# A minibinder against a DUF5348 domain-containing protein

An arginine projected from a strand of the target, a DUF5348 domain-containing protein, at a site that also held a leucine, tyrosines and several acidic side chains. The starting design, a 79-residue minibinder, met this surface with two helices. All structures here were modeled, so every effect on binding is a prediction and not a measurement.

Target sequence: MVNIYRGTLVLNELGRYEIDGTSIYFTSGDQIEYLVNKVWKISRVEHNGEDYYLVADPGLKMLGLTARARI

Starting binder sequence: QRFADIDPDALSEDERRALDRALFDAYRENKRRLKRRARRDPELARLLDAIVAMLRLPGEGGYTREQLAQFDRALAMIQ

Binder helix 1 ran past that arginine, R16, and the target's L14 and Y25. The end of helix 2 also rested on L14 before leading into a loop. Each variant was made from the best design so far.

## Arginines on the two helices

The first variant was R28→K/R56→N. Binder R28 had formed a salt bridge with target E18, while R56 had lain against target L14 and hydrogen-bonded to the backbone of E13. The variant was far less likely to bind, by the model, and was dropped. It had no reliable bound arrangement, and the damage could not be assigned to either change.

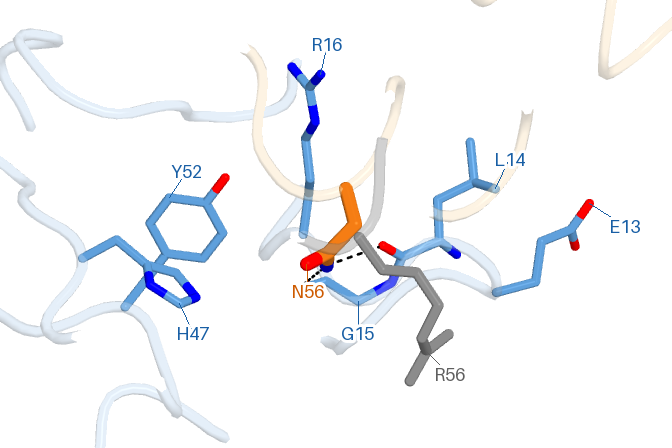
R56→N near target E13, L14, R16 and H47, with the old side chain gray, the new one orange and target residues blue. These views use one predicted model apiece and draw its polar contacts as dashes; some don't hold up in repeat predictions, and the text doesn't count them.

In R21→H/P58→G, the old arginine had packed against and hydrogen-bonded to target Y25 and paired with D30, whereas the proline had only grazed target Y52. This variant was predicted to bind more tightly and became the best design so far. H21 hydrogen-bonded to Y25 and D30 and packed against both and target T27, while binder R17 gained a salt bridge to D30. The compact ring probably suited this polar patch, although it was not tested alone.

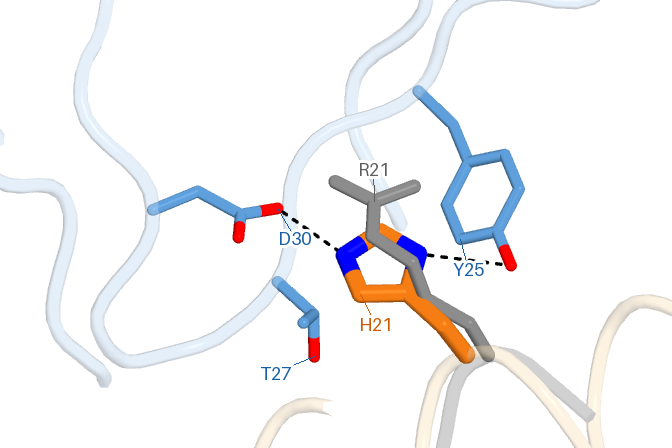
R21→H beside target Y25, T27 and D30.

D20→N/R56→K altered R56 along with an aspartate that had paired with target R16 and hydrogen-bonded to T27. Predicted binding stayed about the same, and neither change was kept. N20 lost the salt bridge and K56 the bond to E13, but new hydrogen bonds to target S28 and H47 may have compensated.

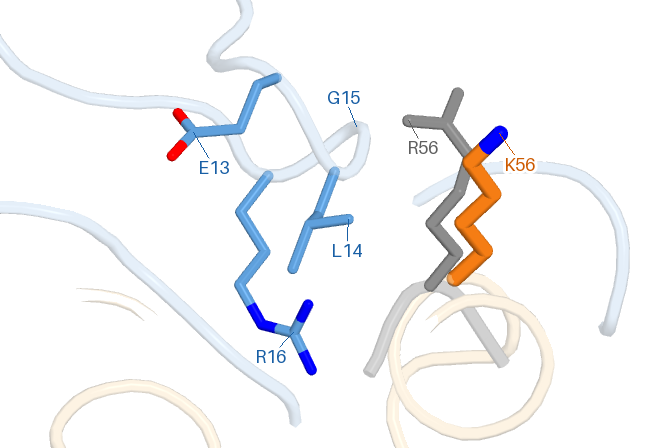
R56→K beside target E13, L14, G15 and R16.

## The edges of the site

G59→D put an acid in the binder loop, where glycine had scarcely reached target R16. The change was predicted to destabilize the complex and was discarded. D59 hydrogen-bonded to target T27, S28 and Y52, so the contacts did not explain the loss. Stripping water from the acid or restricting the loop may have cost more than those bonds returned.

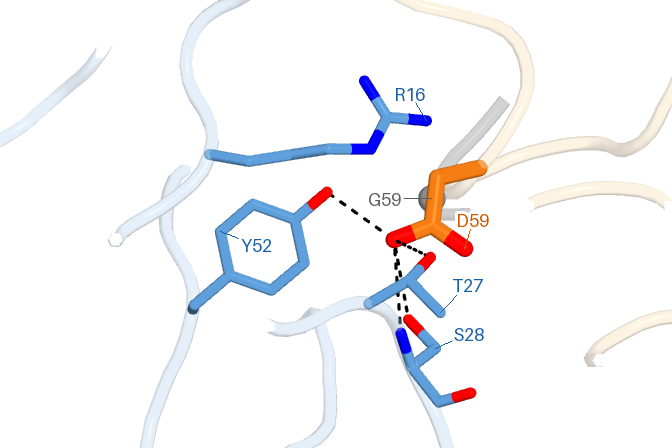
G59→D among target R16, T27, S28 and Y52.

On helix 1, K35→R replaced a lysine in marginal contact with target E13. The variant was about as likely to bind, by the model, and lysine stayed. The arginine found no lasting partner, consistent with a peripheral position.

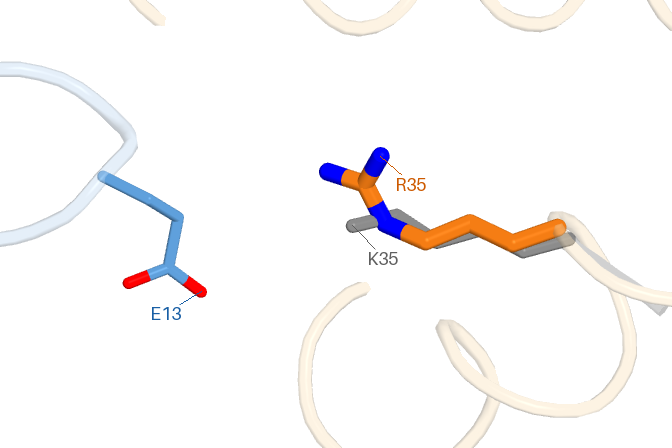
K35→R with target E13.

## The helices over target L14, R16 and Y25

Next came D20→E/F24→Q. Binder D20 had engaged target R16 and T27, and F24 had spread across target N12, L14, R16 and Y25. The pair was predicted to stabilize the complex, and both changes were carried forward. E20 kept the aspartate's contacts, while Q24 packed only against Y25. Binder R17 lost target D30, but R28 reached target S23, K35 paired with E13, and R56 gained a backbone hydrogen bond with R16. A longer acid and a slimmer neighbor may together have let the helices settle differently.

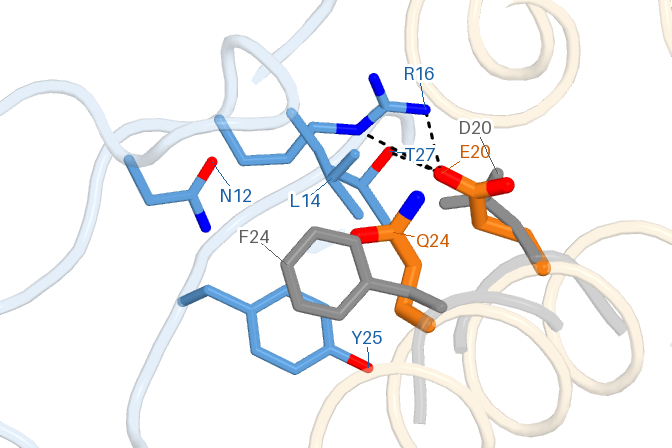
D20→E/F24→Q facing target N12, L14, R16, Y25 and T27.

H21→R/Q24→Y exchanged the histidine that had touched target Y25, T27 and D30, and the glutamine resting on Y25. The model predicted much weaker binding, so the pair was rejected. R21 held only a salt bridge to D30. Y24 hydrogen-bonded to target N12 and packed against L14 and Y25, but binder D25 lost its bond to Y25. Disrupted hydrogen bonding around that target tyrosine was a plausible cause.

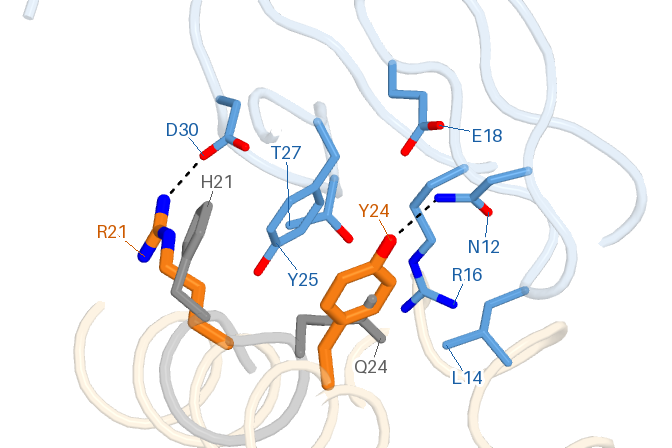
H21→R/Q24→Y near target N12, L14, Y25 and D30.

At the end of helix 2, L55→I/R56→A changed residues that had both leaned on target L14 and made backbone hydrogen bonds with R16. Binding became far less likely, by the model, and the variant was set aside. No dependable placement emerged. Branching close to the backbone at 55, loss of the long cation at 56, or both could have been responsible.

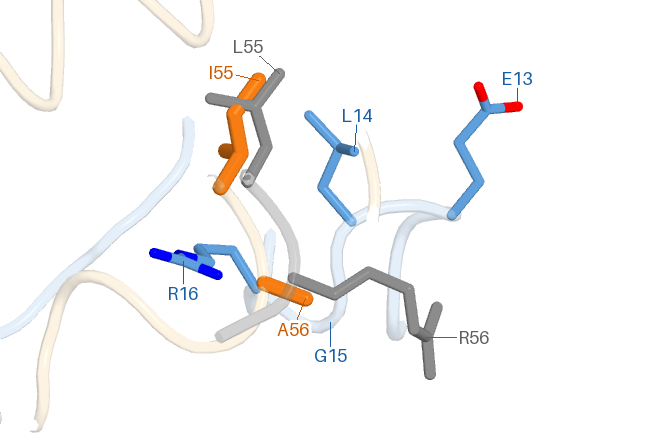
L55→I/R56→A with target E13, L14, G15 and R16.

E20→Q/L55→V neutralized the acid paired with target R16 and shortened the leucine lying on L14. This variant too was predicted to bind far more weakly and was dropped, with its position on the target uncertain. An amide at 20 had been tolerated in an earlier pair, so suspicion fell somewhat more on valine, which, like isoleucine, branches near the backbone.

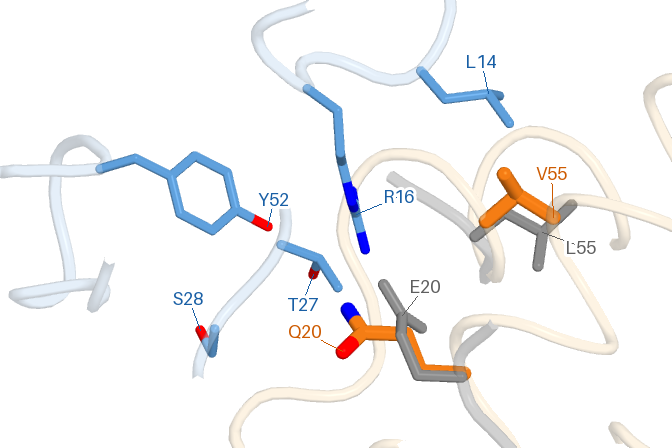
E20→Q/L55→V laid onto the earlier design's pose, with target L14, R16, T27, S28 and Y52.

Q24→M changed only the glutamine against target Y25. It was predicted to destabilize the complex, and Q24 remained. Methionine packed more broadly, against target L14, R16 and Y25, yet backbone hydrogen bonds between binder H21 and Y25 and between binder R56 and R16 disappeared. Extra nonpolar contact here seemed to come at the neighbors' expense.

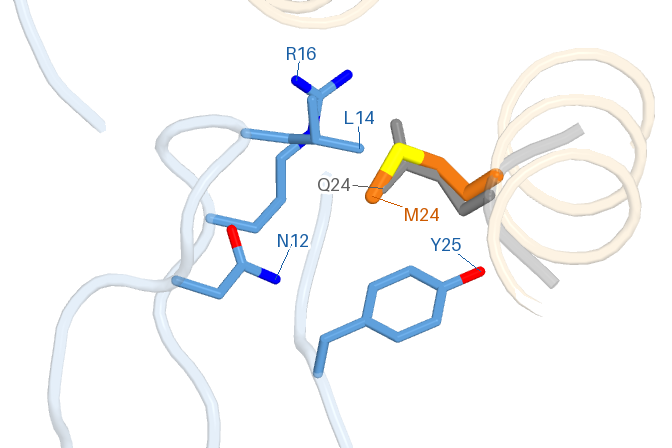
Q24→M among target N12, L14, R16 and Y25.

With E20→A/Q24→F, the glutamate on target R16 and T27 was cut back, and the glutamine on Y25 reverted to phenylalanine. The result was much less likely to bind, by the model, and was not kept. F24 recovered its original packing, but A20 made no stable contact, and binder K35 lost its salt bridge to target E13. Aromatic packing apparently could not replace the missing polar interactions.

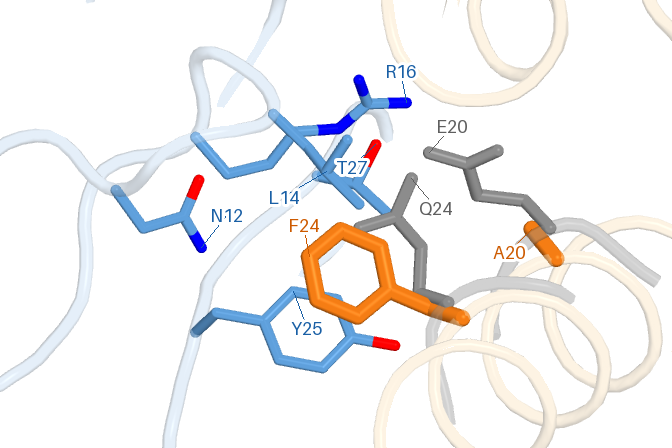
E20→A/Q24→F facing target N12, L14, R16, Y25 and T27.

## Around target E13 and E18

Y27→F removed the hydroxyl from a binder tyrosine that had hydrogen-bonded to target E13 and packed against E13 and L14. Predicted binding was essentially unchanged, and tyrosine was retained. F27 preserved the packing, suggesting that the hydroxyl added little.

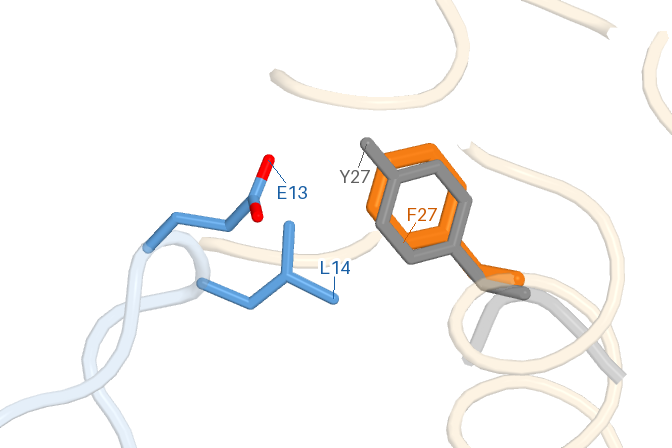
Y27→F against target E13 and L14.

R28→M/R56→E replaced one arginine that had contacted target E18, T22 and S23 and another that had contacted E13, L14 and R16. The pair was predicted to destabilize the complex greatly and was discarded. Both new residues touched L14, and E56 kept the backbone bond with R16, but the E18 salt bridge and the bond to the E13 backbone were gone. Removing positive charges and adding a negative one probably suited this acidic region poorly.

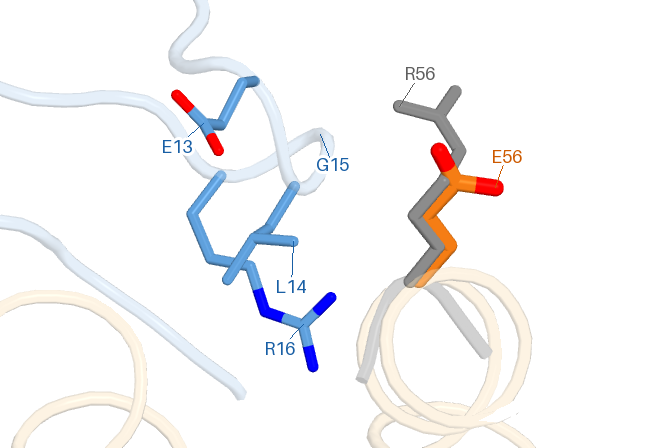
R56→E beside target E13, L14, G15 and R16.

E20→D/Q24→Y shortened the acid on target R16 and T27 and enlarged the residue on Y25. Weaker binding was predicted, leaving the best design so far in place. D20 kept the same partners, and Y24 added a hydrogen bond to target N12 and packing against L14 and R16. However, binder R28 lost its salt bridge to target E18, perhaps displaced by the ring one helical turn away.

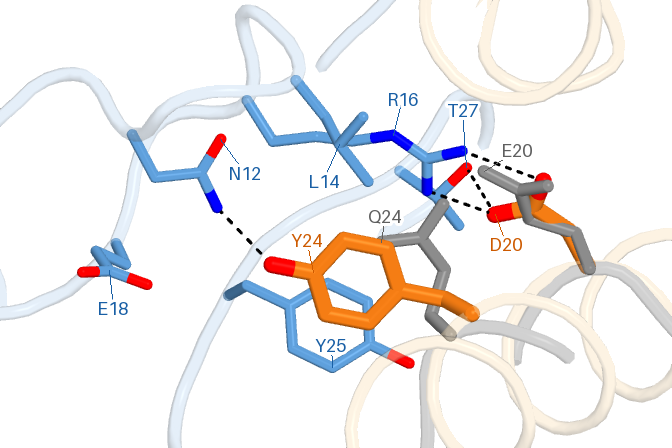
E20→D/Q24→Y near target N12, R16, E18, Y25 and T27.

## Helix 2 and the adjoining loop

G58→P restored the original proline where glycine had only brushed target R16. The variant was predicted to bind more tightly and became the best design so far. P58 packed against target H47, which binder E60 no longer did, and binder L57 gained a backbone hydrogen bond with R16. Proline's ring may have steadied the loop. The result also suggested that H21 had driven the earlier paired gain, although the surrounding sequence had since changed.

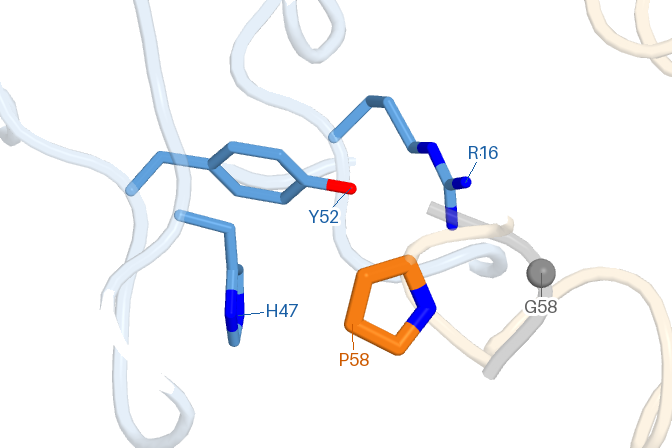
G58→P near target R16, H47 and Y52.

P58→A then replaced the ring lying on target H47 with a methyl group. The model rated this variant less likely to bind, so proline stayed. Alanine lost H47 and merely skimmed target R16, supporting a role for proline's packing, its rigidity or both.

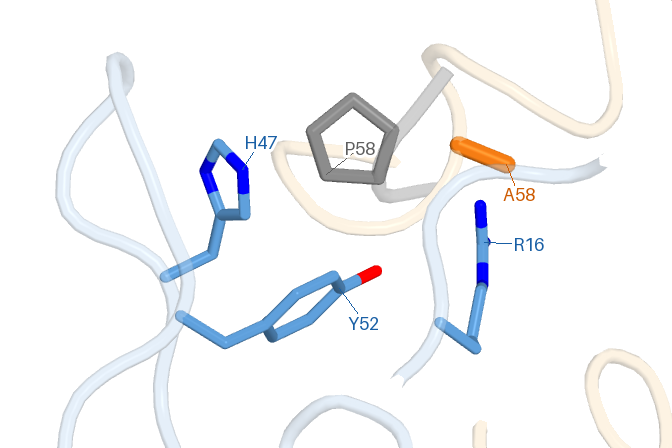
P58→A near target R16, H47 and Y52.

I51→V trimmed a helix 2 residue that had no persistent contact with the target. It was predicted to bind about as tightly and was not adopted. Valine likewise stayed clear of the target, which probably explained the indifference.

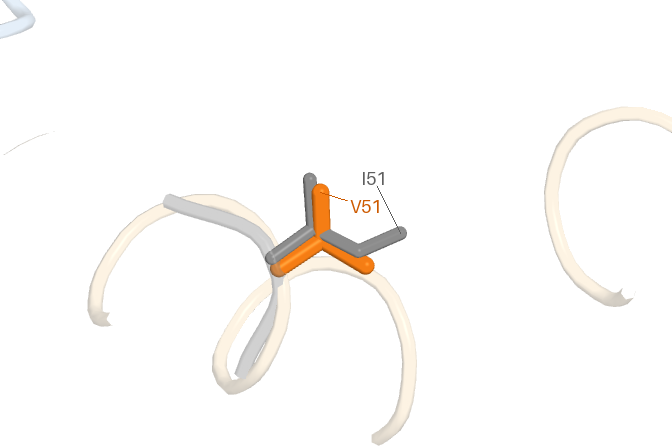
I51→V, with no target residue close enough to draw.

R56→L altered only the arginine that had touched target E13, L14 and R16. The variant was predicted to bind more weakly, and arginine was kept. Leucine preserved the L14 packing and the backbone bond with R16 but lost the bond to E13, and new hydrogen bonds from binder R28 and P58 did not make up the difference. Lysine had also lost the E13 bond in a pair that was tolerated, so positive charge may have mattered more than that bond.

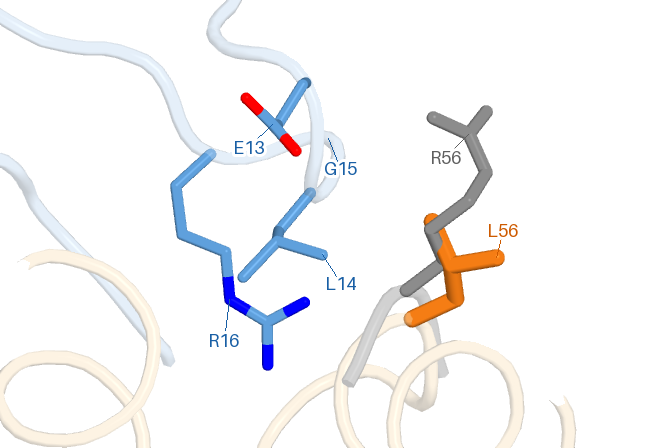
R56→L beside target E13, L14, G15 and R16.

I51→V/L57→A combined the trim away from the interface with shortening of a loop leucine that had made a backbone hydrogen bond with target R16. The predicted stability of the complex hardly moved, and neither change was retained. A57 made the same bond, which apparently did not need the leucine side chain.

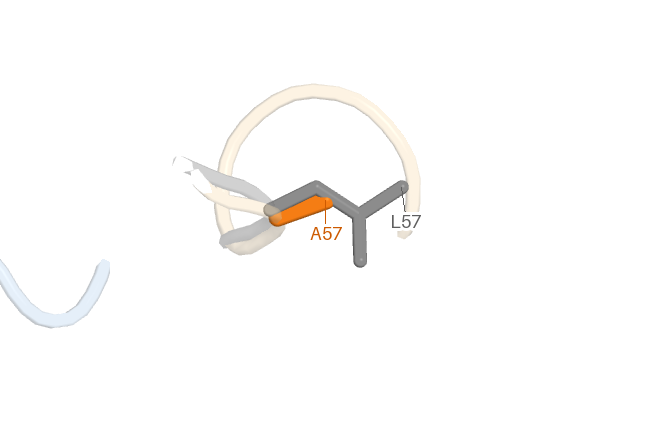
L57→A, with no target residue near enough to show.

## The whole interface

The best design overall carried D20→E/R21→H/F24→Q, with position 58 back at proline. It was predicted to bind far more tightly than the start, and its interface was modeled with confidence.

Final binder sequence: QRFADIDPDALSEDERRALEHALQDAYRENKRRLKRRARRDPELARLLDAIVAMLRLPGEGGYTREQLAQFDRALAMIQ

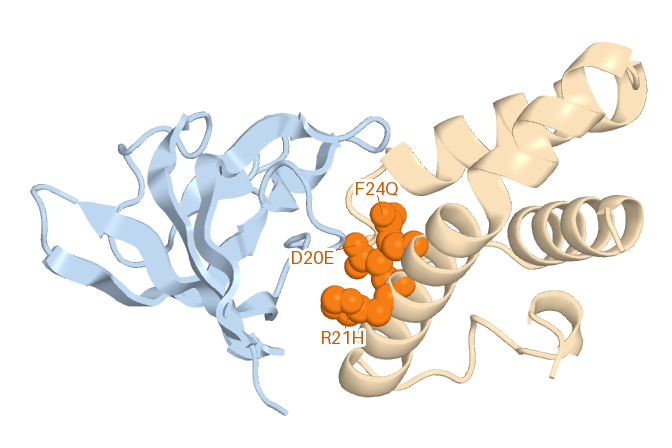
The final complex, with the target pale blue, the binder pale orange and side chains that differ from the start as orange spheres.

On binder helix 1, the predictions favored a polar face: glutamate at 20 for target R16 and T27, histidine at 21 for Y25, T27 and D30, and glutamine at 24 against R16 and Y25. The evidence for these came mostly from paired changes. Binder D25 also hydrogen-bonded to target Y25, R28 paired with E18, and K31 and K35 paired with E13, while either tyrosine or phenylalanine served at 27.

On helix 2 and the loop, the predictions favored leucine at 55 against target L14, a long positive side chain at 56 near E13, and proline at 58 against H47. Positions 51 and 57 tolerated smaller residues.

Taken singly, methionine at 24, leucine at 56, alanine at 58 and aspartate at 59 were disfavored. So were pairs that put an aromatic ring back at 24, placed isoleucine or valine at 55, or removed both R28 and R56. Preserving the surrounding hydrogen bonds and charge pairs was generally a better guide to predicted binding than adding contacts at the changed residue.